The target was large ribosomal subunit protein eL30 from candidate division MSBL1.

Target sequence: MDVNEELRETESSGKIVLGSNETLDATRSGESKLTIISTTCPGDVEEDIRKYSGREKVPLYYYPGGGKELGLALGKPFLVSTMAIIDTGDSNIRELGDVLDEDQLE

Starting nanobody, numbered sequentially along the chain: QVQLQESGGGLVQAGGSLRLSCAVSGIPVRRAVMYWYRQAPGKQRELVAIIASAGQKVYADSAKGRFTISRDNTKNTVYLQMDNLKPEDTAVYYCNARTGGREYWGQGTQVTVSS

Co-folded model of the target and the binder:
Amino acid sequence: MDVNEELRETESSGKIVLGSNETLDATRSGESKLTIISTTCPGDVEEDIRKYSGREKVPLYYYPGGGKELGLALGKPFLVSTMAIIDTGDSNIRELGDVLDEDQLE
Amino acid sequence: QVQLQESGGGLVQAGGSLRLSCAVSGIPVRRAVMYWYRQAPGKQRELVAIIASAGQKVYADSAKGRFTISRDNTKNTVYLQMDNLKPEDTAVYYCNARTGGREYWGQGTQVTVSS
Repeated sequence: MDVNEELRETESSGKIVLGSNETLDATRSGESKLTIISTTCPGDVEEDIRKYSGREKVPLYYYPGGGKELGLALGKPFLVSTMAIIDTGDSNIRELGDVLDEDQLE
Repeated sequence: QVQLQESGGGLVQAGGSLRLSCAVSGIPVRRAVMYWYRQAPGKQRELVAIIASAGQKVYADSAKGRFTISRDNTKNTVYLQMDNLKPEDTAVYYCNARTGGREYWGQGTQVTVSS
């Protein structure tokens, strides 16, 4: 699977939200189908994402790049430190990610 | 206090293999997201591989097909198996852990690949 291709397909045919606040909201509500964390996501934001995703059983994917690389993969002129997928559209991106359980949470 | 100690670096011929280790104390690796980064002289530090707390493994393009990240929760140790090494893999390799909203770094281990 080429993750960057699946991200572009998801943006085109599905629905995504970008940035810390929107991603936290989607993950906390359980609306996220997959929450993606870049290597530059702030530690406090990542901790909240892990807590809510564990509670809501939302899968997490750790993107192999920082917010600059993730933003570029989405064709955005800004950094994307974290994001959530609301509707996967025609992509296979739902095959990514793992749901955390109590043993993996802090 | 949390400590990360890399080992296993050294000098190796091109095409050879090395296994790096990151021994961790003060936090359980099973609850952390563990990273390997590397930094070559004159270059910025770059991601090599990730092993997430649930076991998901993710690789940078430069590492795919040649490097394997793994973890032994009993020994509280993370590994990077590096195969088919190339001179451009020469760098200091760093272990990094993220857990509890905090980030921890090791001091690094030198890998030098000669032709």

All structures and effects on binding described here were computed rather than measured, and they may be mistaken.

The double mutation I50H/R98L was predicted to diminish binding greatly. In the starting binder, Ile50 lay against target Tyr62, while Arg98 in CDR3 formed a salt bridge with target Glu46 and hydrogen bonds to the backbone of Thr39 and Cys41. The mutant could not be placed reliably on the target. A leucine side chain cannot make those polar contacts, and histidine is more polar than isoleucine, so either change could have been responsible.

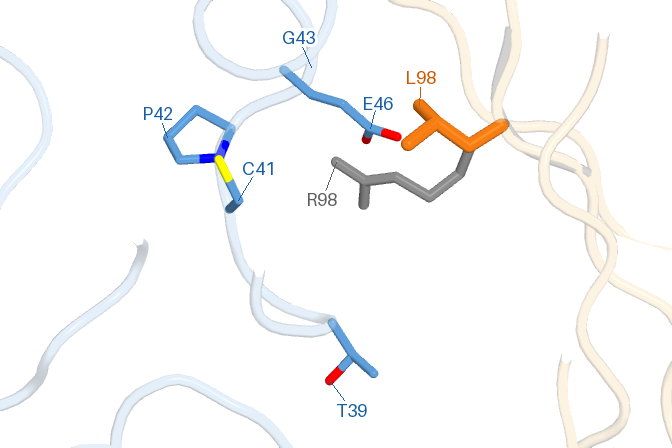
R98L laid onto the earlier design's pose, with the old side chain gray, the new one orange and target residues, including Thr39, Cys41 and Glu46, blue. Each close-up shows one of several predicted models, with close polar atoms joined by dashes; the discussion ignores those that don't recur across predictions.

S53P, in CDR2, was expected to enhance affinity and was carried into the parent sequence. Ser53 had hydrogen-bonded to target Arg50 and touched Gln104. Proline gave up the Arg50 bond but rested against both Leu100 and Gln104, with a backbone hydrogen bond to the latter. Binder Leu47 lost contact with target Thr39. The added nonpolar contact, perhaps helped by a stiffer loop, may have outweighed the losses.

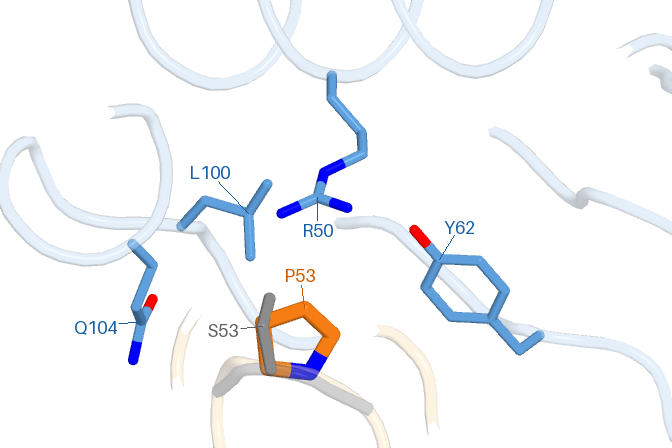
S53P with target Arg50, Tyr62, Leu100 and Gln104.

For Q56E/V58L, also in CDR2, the prediction was sharply diminished binding. Binder Gln56 had touched target Tyr61 and hydrogen-bonded to the backbone of Tyr62 and Leu96, while binder Val58 sat against target Tyr61 and Pro64. No trustworthy pose emerged for this design. Glutamate lacks glutamine's hydrogen-bond donor and would bring a negative charge near target Asp98, and leucine needs more room than valine, but these possible costs could not be separated.

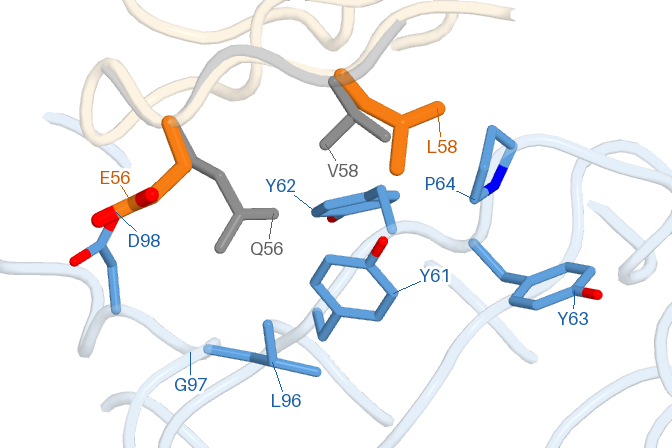
Q56E/V58L laid onto the earlier design's pose, with target Tyr61, Tyr62, Pro64, Leu96 and Asp98.

The CDR1 mutation R31K left predicted affinity essentially unchanged and was not kept. Lysine preserved the backbone hydrogen bond to target Arg50 and the contact with Gln104, but no longer touched Glu106. Elsewhere, the backbone of binder Gly100 gained a hydrogen bond to target Glu47. One long, positively charged side chain apparently stood in for another.

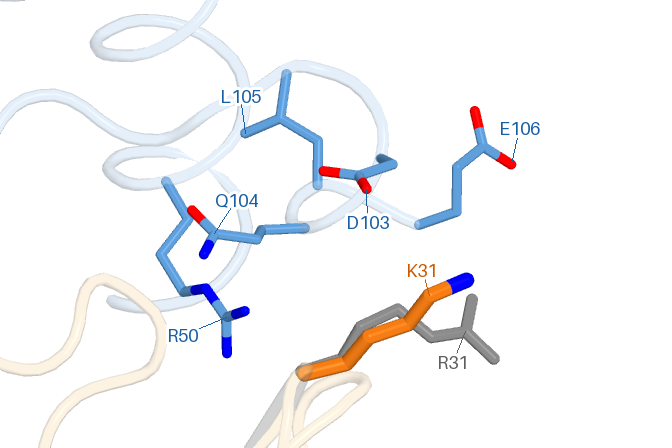
R31K with target Arg50, Gln104 and Glu106.

At the neighboring position, A32Y was expected to reduce affinity severely. Ala32 had only grazed target Arg50, and tyrosine found no consistent partner, although binder Thr99 gained a hydrogen bond to that arginine. The contacts did not explain the drop; the large ring may have disturbed the binder's own loops.

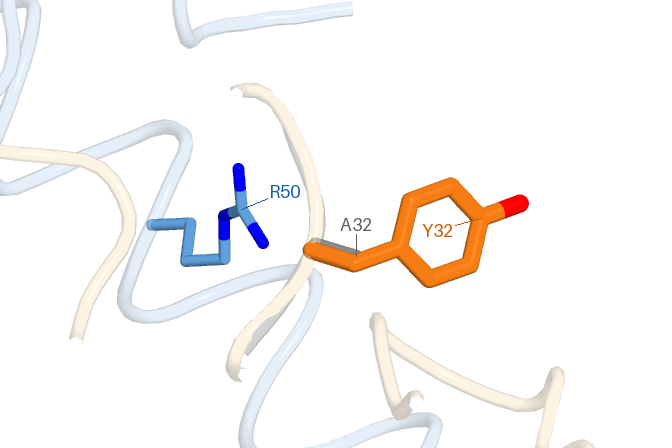
A32Y with target Arg50.

R98K was predicted to diminish binding. Lysine kept the hydrogen bond to the backbone of target Thr39 but lost both the bond to Cys41 and the salt bridge with Glu46. Positive charge alone therefore seemed insufficient here. Arginine's flat guanidinium group can donate hydrogen bonds across a wider span than lysine's single amino group, which probably let it reach these partners together.

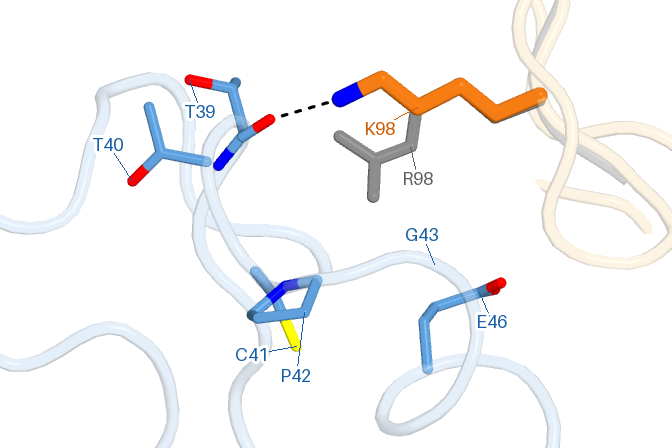
R98K with target Thr39, Cys41 and Glu46.

With G101L in CDR3, a large reduction in affinity was expected. Gly101 had lightly brushed target Gly43, Asp44 and Glu47, whereas leucine settled against Asp44. A hydrophobic side chain is a poor partner for this acidic stretch of helix, and the loop may also have needed glycine's backbone freedom.

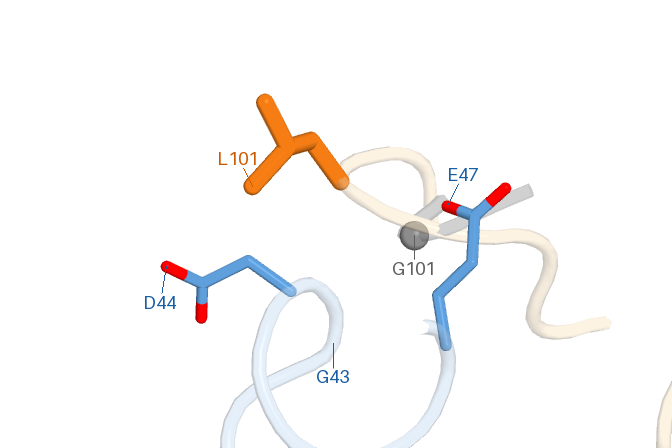
G101L with target Gly43, Asp44 and Glu47.

The CDR2 pair A52T/K57Q was predicted to boost binding, and both mutations joined S53P in the parent sequence. Thr52 lay against target Tyr62, as alanine had, and neither lysine nor glutamine at binder position 57 held a lasting contact. Binder Gln56 lost its hydrogen bond to the Tyr62 backbone. Threonine might have filled the space beside the ring better, but the contacts gave no clear reason for the gain, and neither mutation could be credited alone.

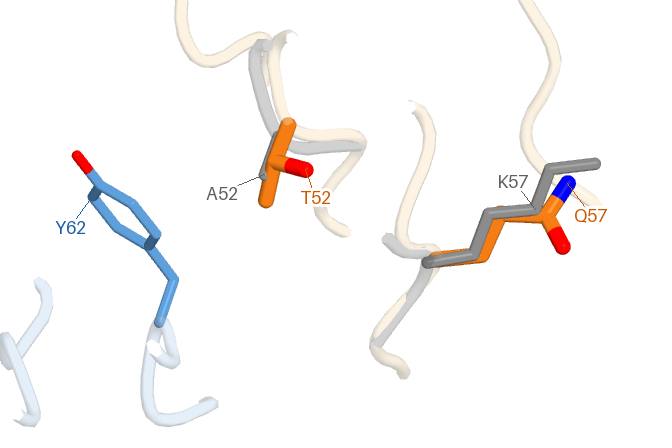
A52T/K57Q with target Tyr62.

T52A/V58N was expected to leave affinity about where it was, so the parent sequence stood. Ala52 still touched target Tyr62. Asn58 kept valine's contacts with target Tyr61 and Pro64 and added a hydrogen bond to the Tyr62 backbone. Binder Ile50 also reached Pro64, and binder Gln56 bonded to the backbone of target Leu60 and Tyr62. The extra bonds brought no net benefit, possibly because burying polar groups has a cost or because losing threonine offset them.

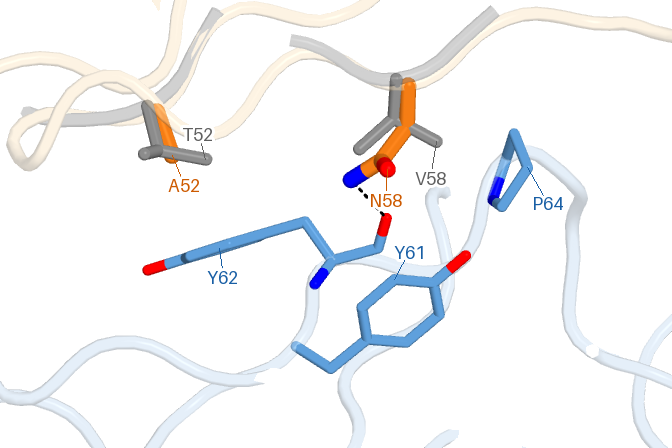
T52A/V58N with target Tyr61, Tyr62 and Pro64.

Q56I came with a prediction of diminished binding. Glutamine had leaned on target Tyr61, whereas isoleucine met Asp98 instead. Setting a branched hydrocarbon beside a carboxylate, and removing an amide able to bond with the nearby target backbone, probably made a poorer match.

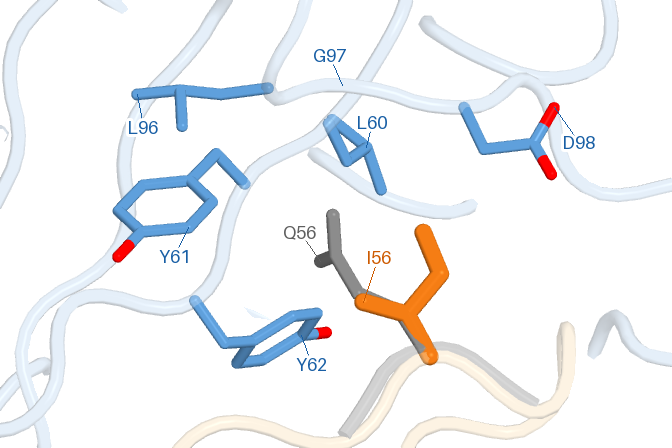
Q56I with target Tyr61, Gly97 and Asp98.

T52L was expected to reduce affinity greatly. Leucine still touched target Tyr62, but binder Ile50 lost its own contact with that residue. Binder Ala54 also parted from target Asp98, and the salt bridge between binder Arg30 and target Asp103 disappeared. The longer side chain seemed to prop apart surfaces that had fitted closely.

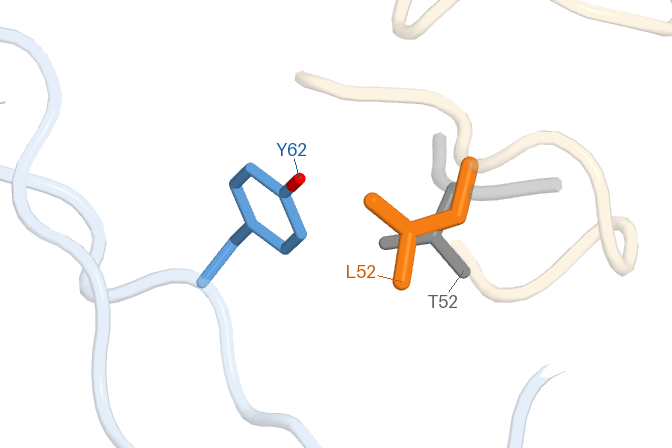
T52L with target Tyr62.

In CDR1, P28I was predicted to diminish binding. Neither proline nor isoleucine engaged the target consistently, so direct contacts offered no explanation. Proline's restricted backbone may have helped to shape the loop.

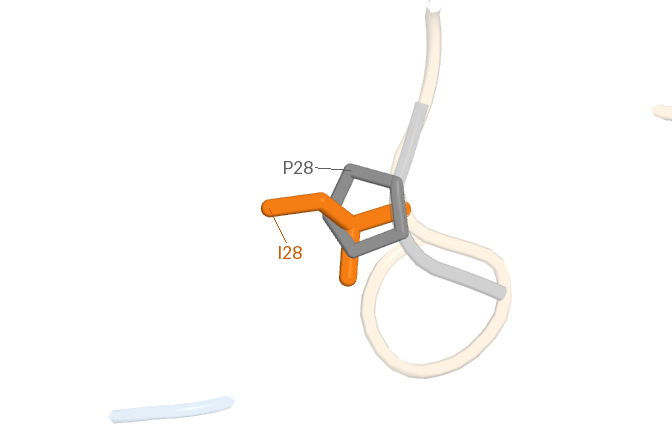
P28I, with no target residue close enough to be drawn.

Reduced affinity was expected for T52I. Isoleucine kept the contact with target Tyr62 and reached Leu100. Binder Arg30 and Pro53 gained contacts with target Leu105, as did binder Tyr35 with target Thr39. However, Arg30 lost its salt bridge to target Asp103, and binder Arg31 and Pro53 left target Gln104. Together with the larger penalty for leucine, this suggested that position 52 had room only for a small residue.

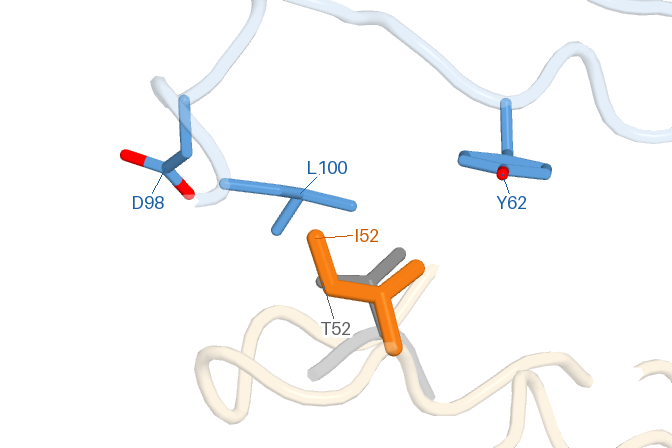
T52I with target Tyr62, Asp98 and Leu100.

P53T was predicted to diminish binding substantially. Like the original serine, threonine hydrogen-bonded to target Arg50 and touched Gln104, but it lacked proline's Leu100 contact and backbone bond to Gln104. Binder Arg31 lost its hold on target Arg50 and Gln104, and binder Arg30 lost its salt bridge to target Asp103. Both hydroxyl residues had now fared worse than proline, suggesting that its shape and nonpolar surface mattered more than a bond to Arg50.

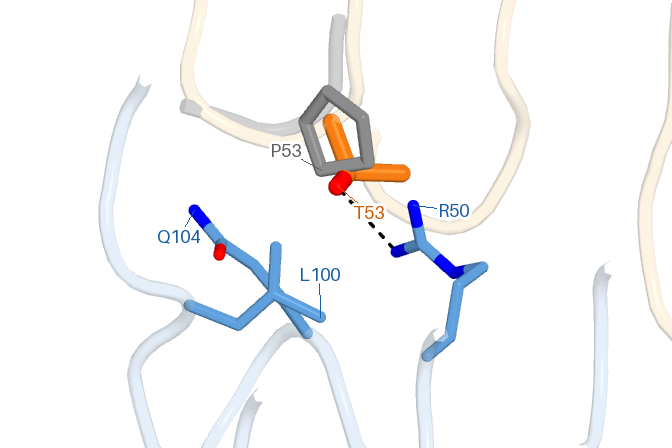
P53T with target Arg50, Leu100 and Gln104.

V29F, in CDR1, was expected to enhance affinity and entered the parent sequence. Neither valine nor phenylalanine made persistent contact with the target. Binder Arg31 gained a contact with target Leu105, while binder Arg30 lost its salt bridge to target Asp103 and binder Pro53 no longer rested on target Gln104. The benefit was presumably indirect, perhaps from the ring settling CDR1 against the body of the nanobody.

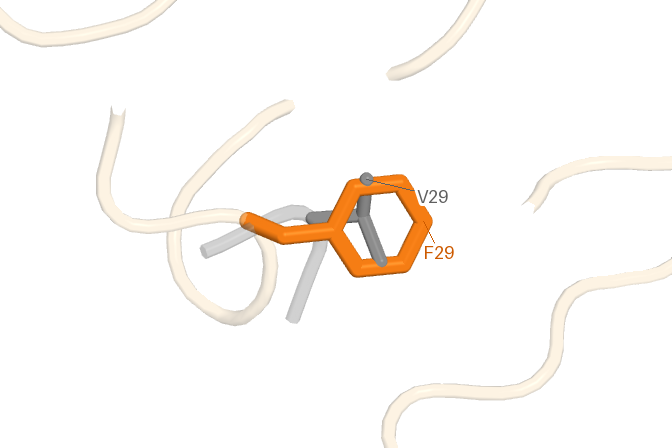
V29F, with no target residue near enough to be shown.

R31Y/G100N was predicted to diminish binding sharply. Tyr31 retained arginine's backbone bond to target Arg50 and its contacts with Leu105 and Glu106, and added Asp103 and Gln104. Binder Gly100 had only skimmed target Glu47, whereas Asn100 touched Glu106 and bonded to it through its own backbone. Binder Gln56 also gained a bond to the backbone of target Leu96. These added contacts did not account for the result. Removing a positive charge beside the acidic target tail, or a flexible glycine from CDR3, could each have contributed.

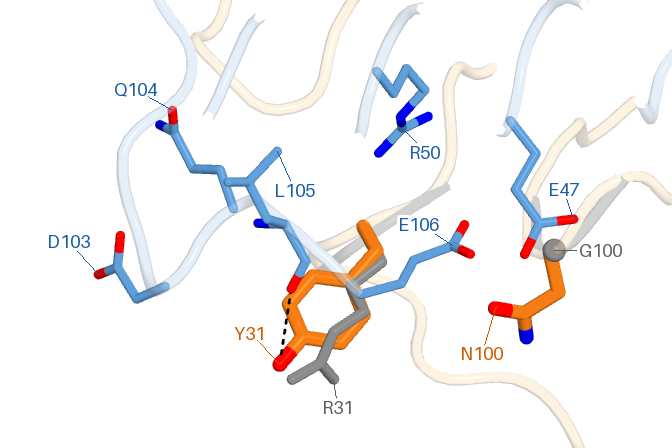
R31Y/G100N with target Glu47, Arg50 and Asp103 through Glu106.

The best design overall carried V29F/A52T/S53P/K57Q. Its interface was modelled with confidence, and the combined mutations were expected to enhance affinity greatly over the starting nanobody.

Final sequence: QVQLQESGGGLVQAGGSLRLSCAVSGIPFRRAVMYWYRQAPGKQRELVAIITPAGQQVYADSAKGRFTISRDNTKNTVYLQMDNLKPEDTAVYYCNARTGGREYWGQGTQVTVSS

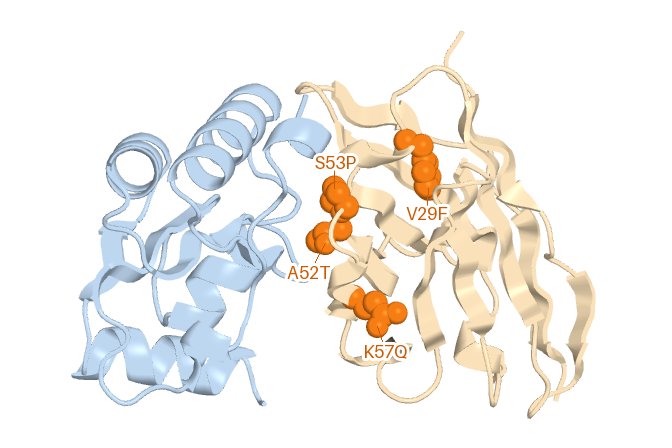
The whole final complex, with the target pale blue, the binder pale orange and side chains that differ from the start as orange spheres.

Taken together, the predictions favored a binder that covered target Tyr61, Tyr62 and Pro64 with modestly sized, mostly nonpolar side chains: Val33, Leu47, Ile50, Thr52 and Val58. They preferred a small residue at binder position 52, proline at 53 against target Leu100, and a neutral, polar glutamine at 56. Arginine at 98 suited the target's Thr39 and Cys41 backbone and its Glu46, while either arginine or lysine served at 31 beside the acidic tail. Away from direct contact, binder Pro28 and Phe29 were favored, possibly as supports for CDR1.

The predictions argued against bulky residues at binder positions 32, 52 and 101, hydroxyl side chains at 53, isoleucine at 56 and lysine at 98. Additional contacts alone were a poor guide to predicted affinity, which appeared to depend more on close fit and suitable loop shape.